User: The target is Integrase SSV1 C-terminal domain-containing protein, from Candidatus Bathyarchaeota archaeon.

Target sequence: MTWTGRNGDDLIIKRLTRIVDADEILEWIRNVKAACPEYAVFLDLMAATGLRYEEAVNCWNLIIRLNGENRLEEYYRAEAEVLEHFRFKEIFIRRSKKAFISFAAKELIEKITGSKPLSAYVLPNRIKRKGLRQRFSDIREFHASVLTRYLRQPEIDFLHGRVSTSVFMRNYFNPAWIKDLKKRTLQAAEEILKKIV

Starting minibinder: NNEAIQKAIEDQLFLTELFIHMFEDEIQFLTDELREVREALEEDPDNPDLQDMEEMLQEMRKEAKRMLKALQAMRKILKEMRDQ

All structures and outcomes here are computational predictions, not measurements.

The first design mutates the binder with E26L and E63D. E26 grazes target T165 and S166; E63 has no steady contact. Beneficial, detrimental or neutral?

Reply: Strongly detrimental, by prediction. No reliable binding pose emerges. Leucine cannot hydrogen-bond to those target hydroxyls, which may matter, but neither mutation is isolated.

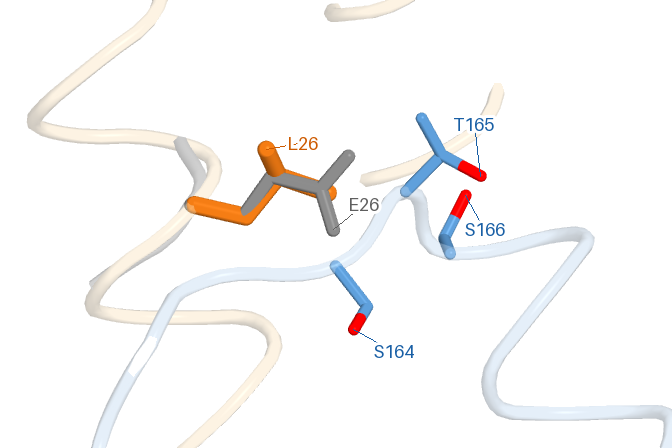
E26L overlaid on the earlier pose near target S164, T165 and S166, with the old side chain gray, the new orange and target residues blue. Dashes in these pictures mark polar contacts in a single prediction; a bond that most other predictions lack is treated as absent in the text.

User: Are D11E and M60R an upgrade over the running best? D11 forms salt bridges with target R77 and K179; M60 has no steady contact.

Reply: Yes, a predicted upgrade, and both carry forward. E11 keeps only the K179 bridge but also packs against that lysine, perhaps through its extra length. R60 finds no steady partner, while binder E26 gains a hydrogen bond to target T165's backbone.

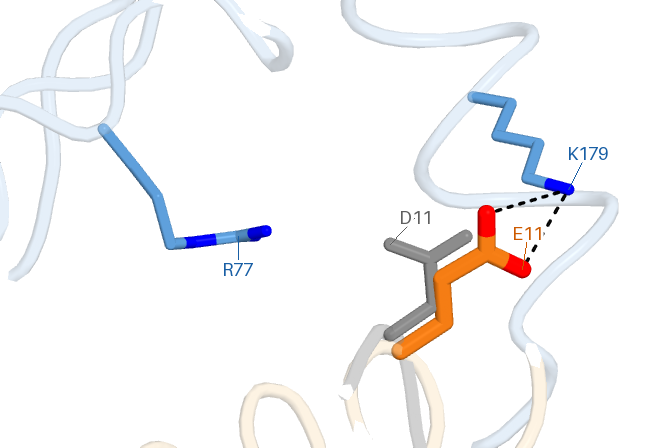
D11E with target R77 and K179.

User: Do E11L, L18A and E33L gain or lose affinity? E11 pairs with target K179, L18 contacts F86 and F158, and E33 brushes R95.

Reply: They lose predicted affinity, and the pose shifts. L11 touches target I178 and K179 without a salt bridge, A18 reaches only F86, and L33 has no steady contact. Lost charge pairing and reduced hydrophobic filling could both contribute.

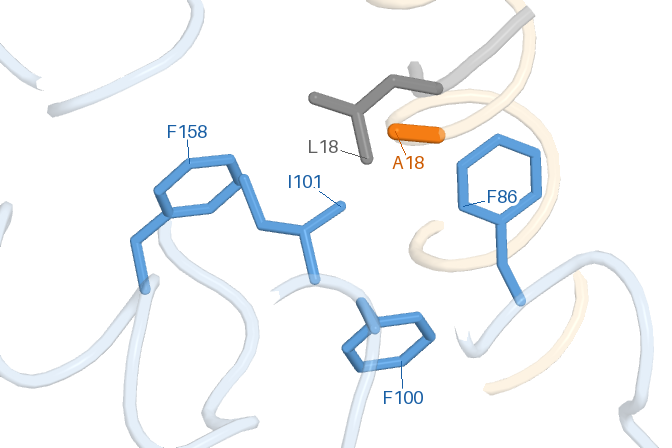
L18A with target F86, F100, I101 and F158.

User: Do F14T and M22L disrupt association? F14 lies against target R77, V82, E84, F86 and I101; M22 against F100, F158 and T165.

Reply: Yes, severely in the model, leaving no credible pose. Threonine probably cannot cover the ring's broad patch, and branched leucine may fit worse than flexible methionine.

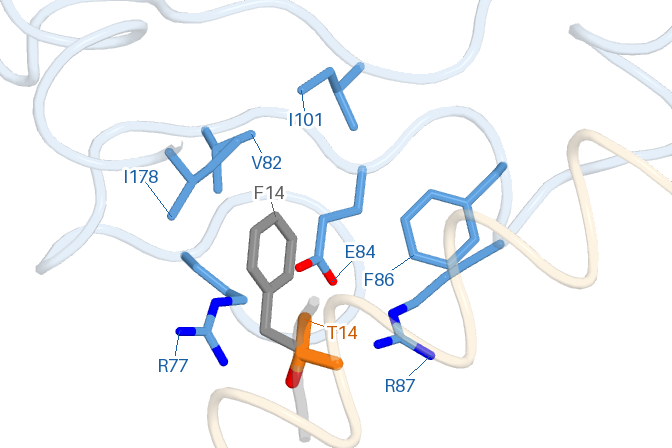
F14T with target R77, V82, E84, F86 and I101.

User: Would Q12W, F23L and M67Q mature affinity? Q12 touches target P175; F23 touches T165, S166 and M169; M67 touches M169.

Reply: Yes, predicted affinity matures, and all three join the running best. W12 spans target F173 and P175, L23 retains only T165, and Q67 contacts S166 and M169, hydrogen-bonding to S166's backbone. Binder R60 also bonds to target S164. Added aromatic surface and polar pairing plausibly share the credit.

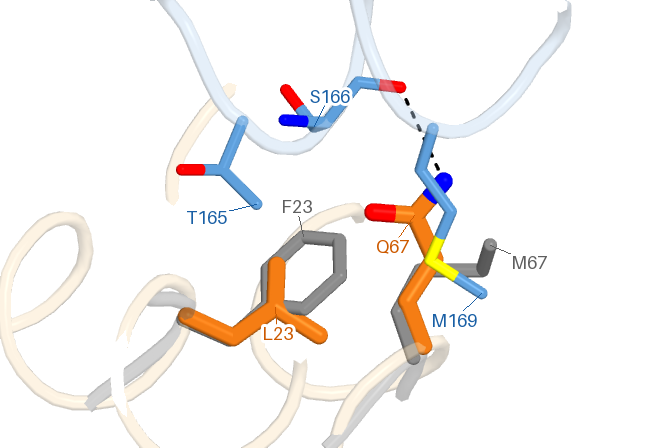
F23L and M67Q with target T165, S166 and M169.

User: Does binding get better or worse with F14E, L15W and M22P? F14 contacts target R77, V82, E84 and F86; L15 contacts F173, N174 and P175; M22 contacts F100, F158 and T165.

Reply: Much worse, the prediction says, with no dependable pose. Glutamate brings charge to a partly hydrophobic patch, tryptophan may crowd its site, and proline likely distorts the first helix.

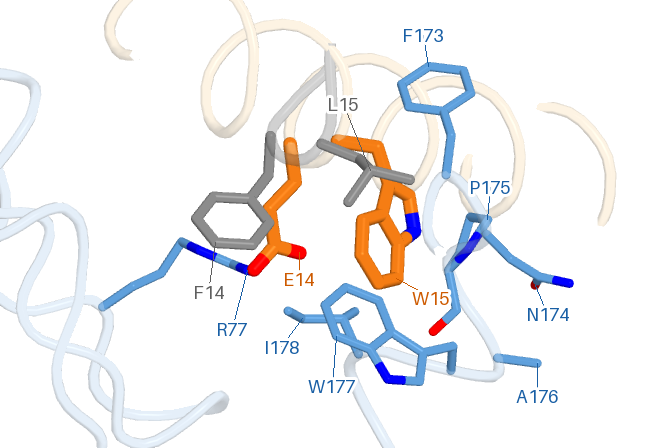
L15W and F14E overlaid on the earlier pose near target R77, F173, N174, P175 and I178.

User: Which label suits L18Y with Q67D: beneficial, detrimental or neutral? L18 sits against target F86, I101 and F158; Q67 bonds to S166's backbone and touches M169.

Reply: Highly detrimental, as modelled. The binder adopts a different pose, where neither new residue makes steady contact. Tyrosine may be too large for leucine's niche, and aspartate lacks glutamine's reach and hydrogen-bond donor.

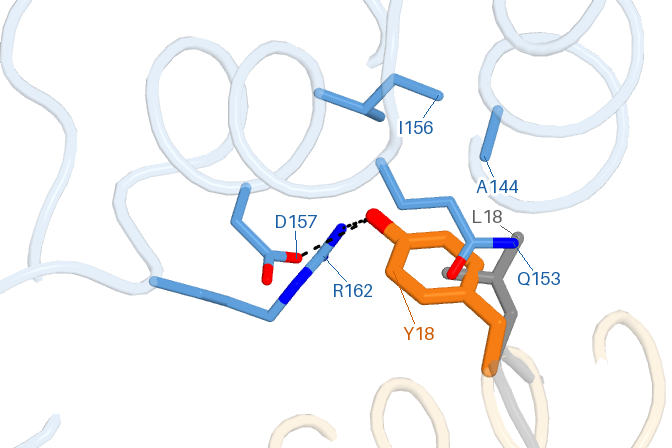
L18Y, with the old binder overlaid on the new pose, near target Q153, I156, D157 and R162.

User: Are W12E, L57F and Q67K an upgrade? W12 covers target F173 and P175, L57 has no steady contact, and Q67 engages S166 and M169.

Reply: No, a predicted downgrade. E12 only skims target P175, and F57 gains no partner. K67 preserves the S166 backbone bond and M169 contact, so losing tryptophan's broad face seems the likelier cause.

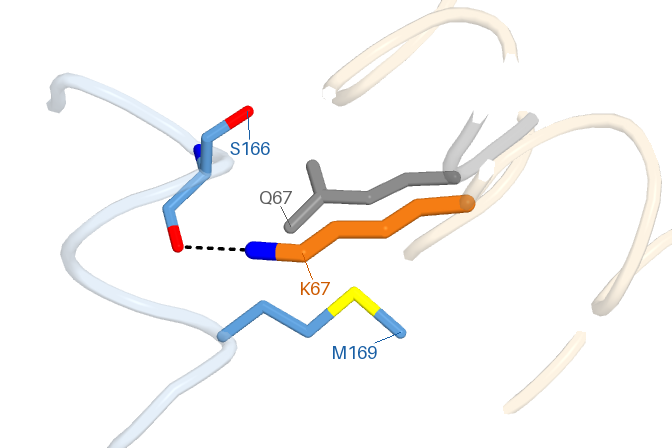
Q67K with target S166 and M169.

User: Is affinity gained or lost with F14R, F19P and E26N? F14 contacts target R77, V82, E84 and F86; F19 contacts T165, F168, M169 and F173; E26 hydrogen-bonds to T165 and S166.

Reply: Predicted affinity falls sharply, and no convincing pose remains. Arginine could repel target R77, proline removes an aromatic contact and strains the helix, and asparagine may fall short of glutamate's partners.

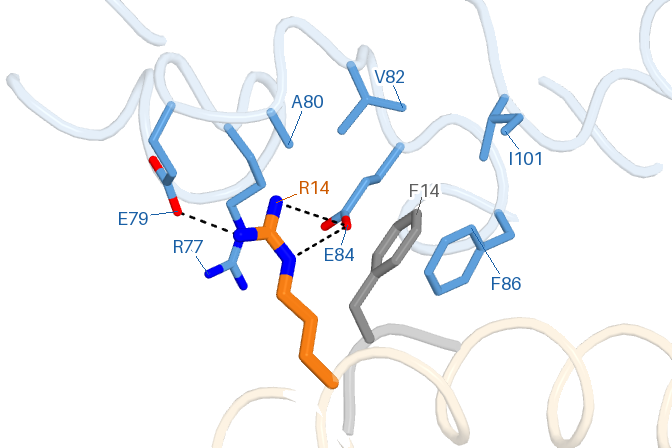
F14R with target R77, V82, E84, F86 and I101.

User: Do D32W and Q67L disrupt association? D32 forms a salt bridge with target R95; Q67 bonds to S166's backbone and touches M169.

Reply: No, predicted association is about unchanged, so neither is kept. W32 rests on target R95, and L67 on S166 and M169. Binder E36 also loses its R95 bridge. Nonpolar contact may offset the missing polar bonds.

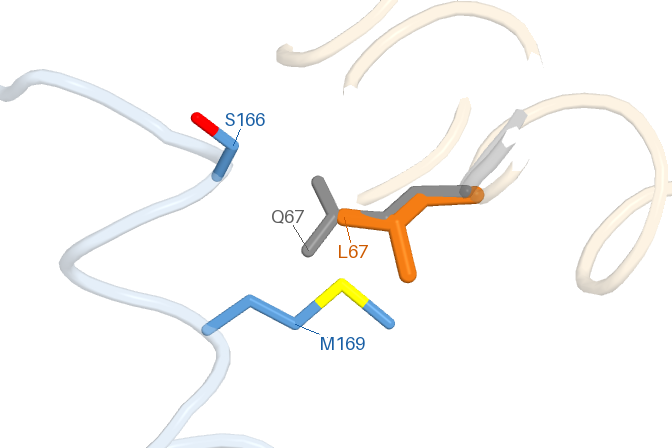
Q67L with target S166 and M169.

User: Are L23F and Q67R affinity-maturing? L23 touches target T165; Q67 engages S166 and M169.

Reply: No, computed affinity stays roughly flat. F23 reaches target T165, S166 and M169, while R67 only grazes the last two. One gain may cancel the other loss.

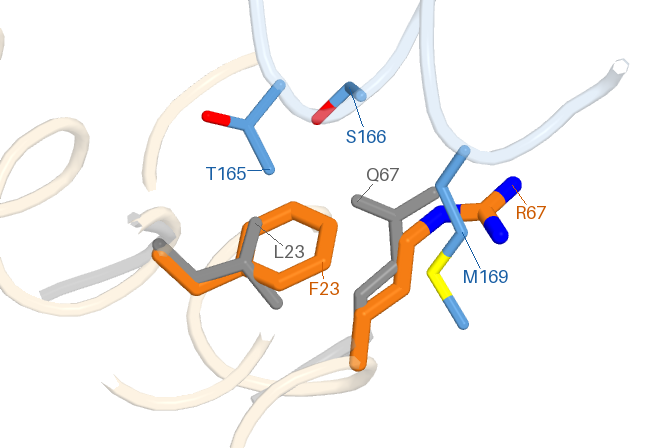
L23F and Q67R with target T165, S166 and M169.

User: Better or worse binding with L23F, D25A and D32M? L23 touches target T165, D25 touches I93 and pairs with K98, and D32 pairs with R95.

Reply: Most likely neither, by prediction. F23 again adds target S166 and M169, A25 contacts K98 and F100, and M32 lies against R95. Both salt bridges seem replaceable by packing.

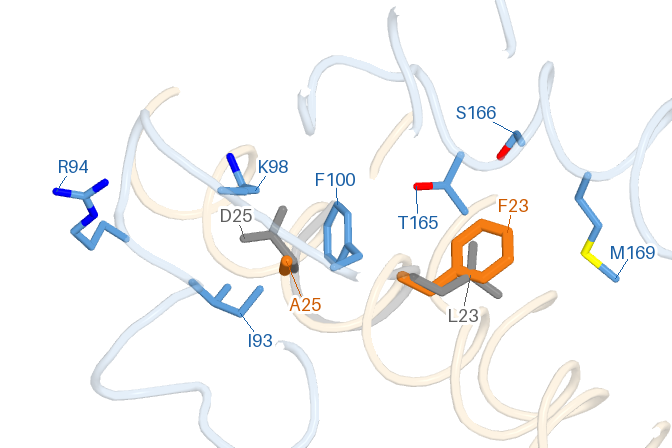
D25A and L23F with target I93, K98, F100, T165, S166 and M169.

User: Are D25T, D32I and A73P beneficial, detrimental or neutral? D25 touches target I93 and pairs with K98, D32 pairs with R95, and A73 has no steady contact.

Reply: Beneficial in the model, making this the running best. T25 contacts target I93, K98 and F100, I32 brushes R95, and binder F29 adds R94. Threonine's methyl may suit this partly nonpolar spot. P73, in the second helix, has no steady partner, so contacts do not explain its role.

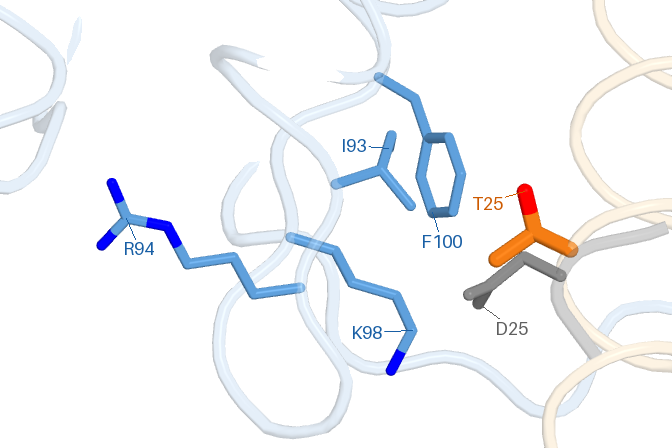
D25T with target I93, R94, K98 and F100.

User: Do I9V, F29D and L57D upgrade the running best? F29 lies along target I93, R94, R95 and K98; I9 and L57 make no steady contact.

Reply: No, they are a large predicted downgrade. D29 retains only target R95, V9 and D57 gain no partners, and the pose shifts, breaking binder E11's bridge to target K179. Losing the ring may contribute, as might a new charge in the second helix.

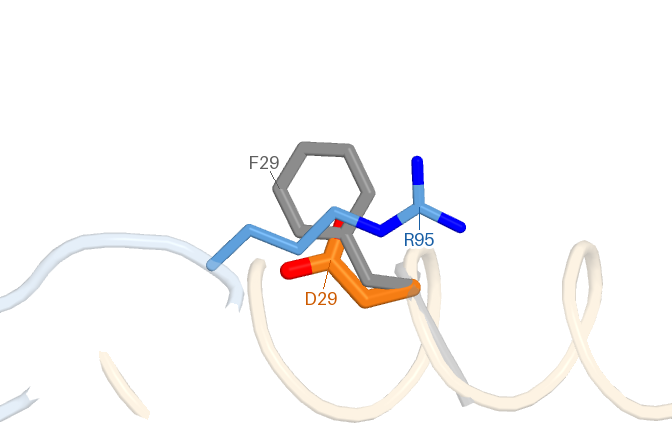
F29D, with the old binder overlaid on the new pose, beside target R95.

User: Do F29D, L34I and A64S gain or lose affinity? F29 has those same partners, L34 has no steady contact, and A64 skims target S166.

Reply: They lose much predicted affinity, with a similar shift. D29 touches only target R95, I34 has no partner, and S64 still skims S166. The ring's loss is again suspect, though the other mutations could disturb the binder's own packing.

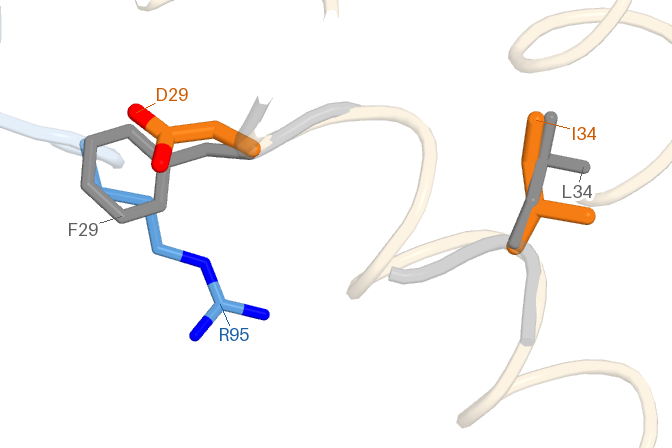
F29D and L34I, with the old binder overlaid on the new pose, beside target R95.

User: Do E10A, F29D and D52A disrupt association? E10 sits near the like-charged target E79, F29 spans I93, R94, R95 and K98, and D52 has no steady contact.

Reply: No, modelled association is essentially unaffected, and the running best stands. D29 forms a salt bridge with target K98; A10 and A52 have no steady partners. F29D is thus tolerable in some settings. Relieving repulsion at binder position 10 may compensate, or the accompanying mutations may have driven the earlier losses.

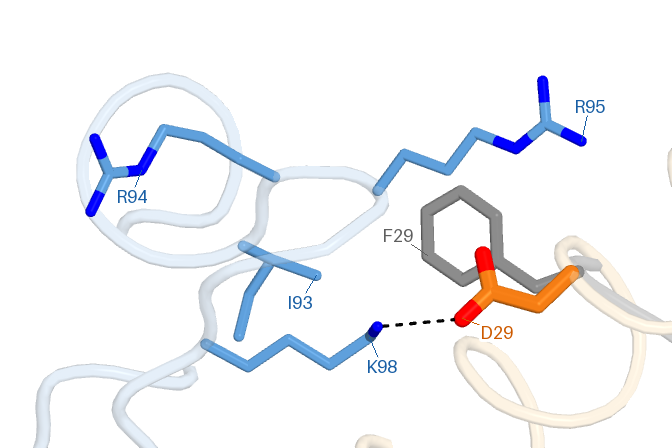
F29D with target I93, R94, R95 and K98.

User: Which design is best overall, and what does this target want?

Reply: The best carries D11E, Q12W, F23L, D25T, D32I, M60R, M67Q and A73P. It is predicted to bind far better than the start, with a confidently modelled interface.

Final sequence: NNEAIQKAIEEWLFLTELFIHMLETEIQFLTIELREVREALEEDPDNPDLQDMEEMLQERRKEAKRQLKALQPMRKILKEMRDQ

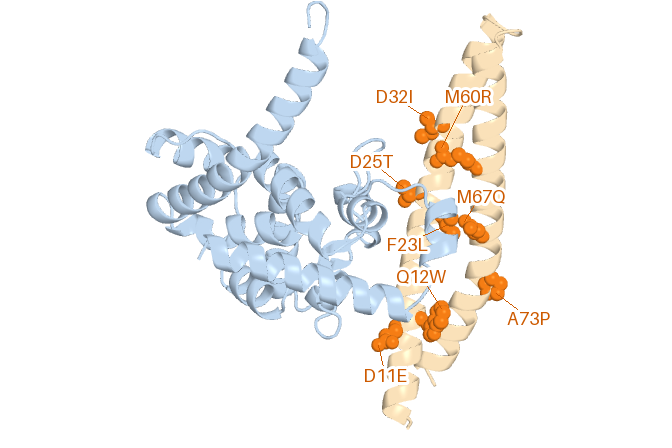
The final complex, with the target pale blue, the binder pale orange and side chains differing from the start as orange spheres.

The predictions favor a hydrophobic face on the binder's first helix: aromatic F14 against target V82 and F86, medium-sized L18 and flexible M22 around target F158, and W12, L15 and F19 around target F173. They also favor binder E11 pairing with target K179, and E26 hydrogen-bonding to target T165 and S166.

Small T25 suits target I93, K98 and F100, with binder F29 alongside as the safer choice. Binder Q67 suits target S166 and M169, though leucine or arginine can be tolerated there. Positions 23 and 32 also accept varied side chains.

The predictions argue against replacing binder F14 or E26, shrinking or enlarging L18, and putting proline in the first helix's binding face. Because mutations always come in groups, each individual preference remains an inference.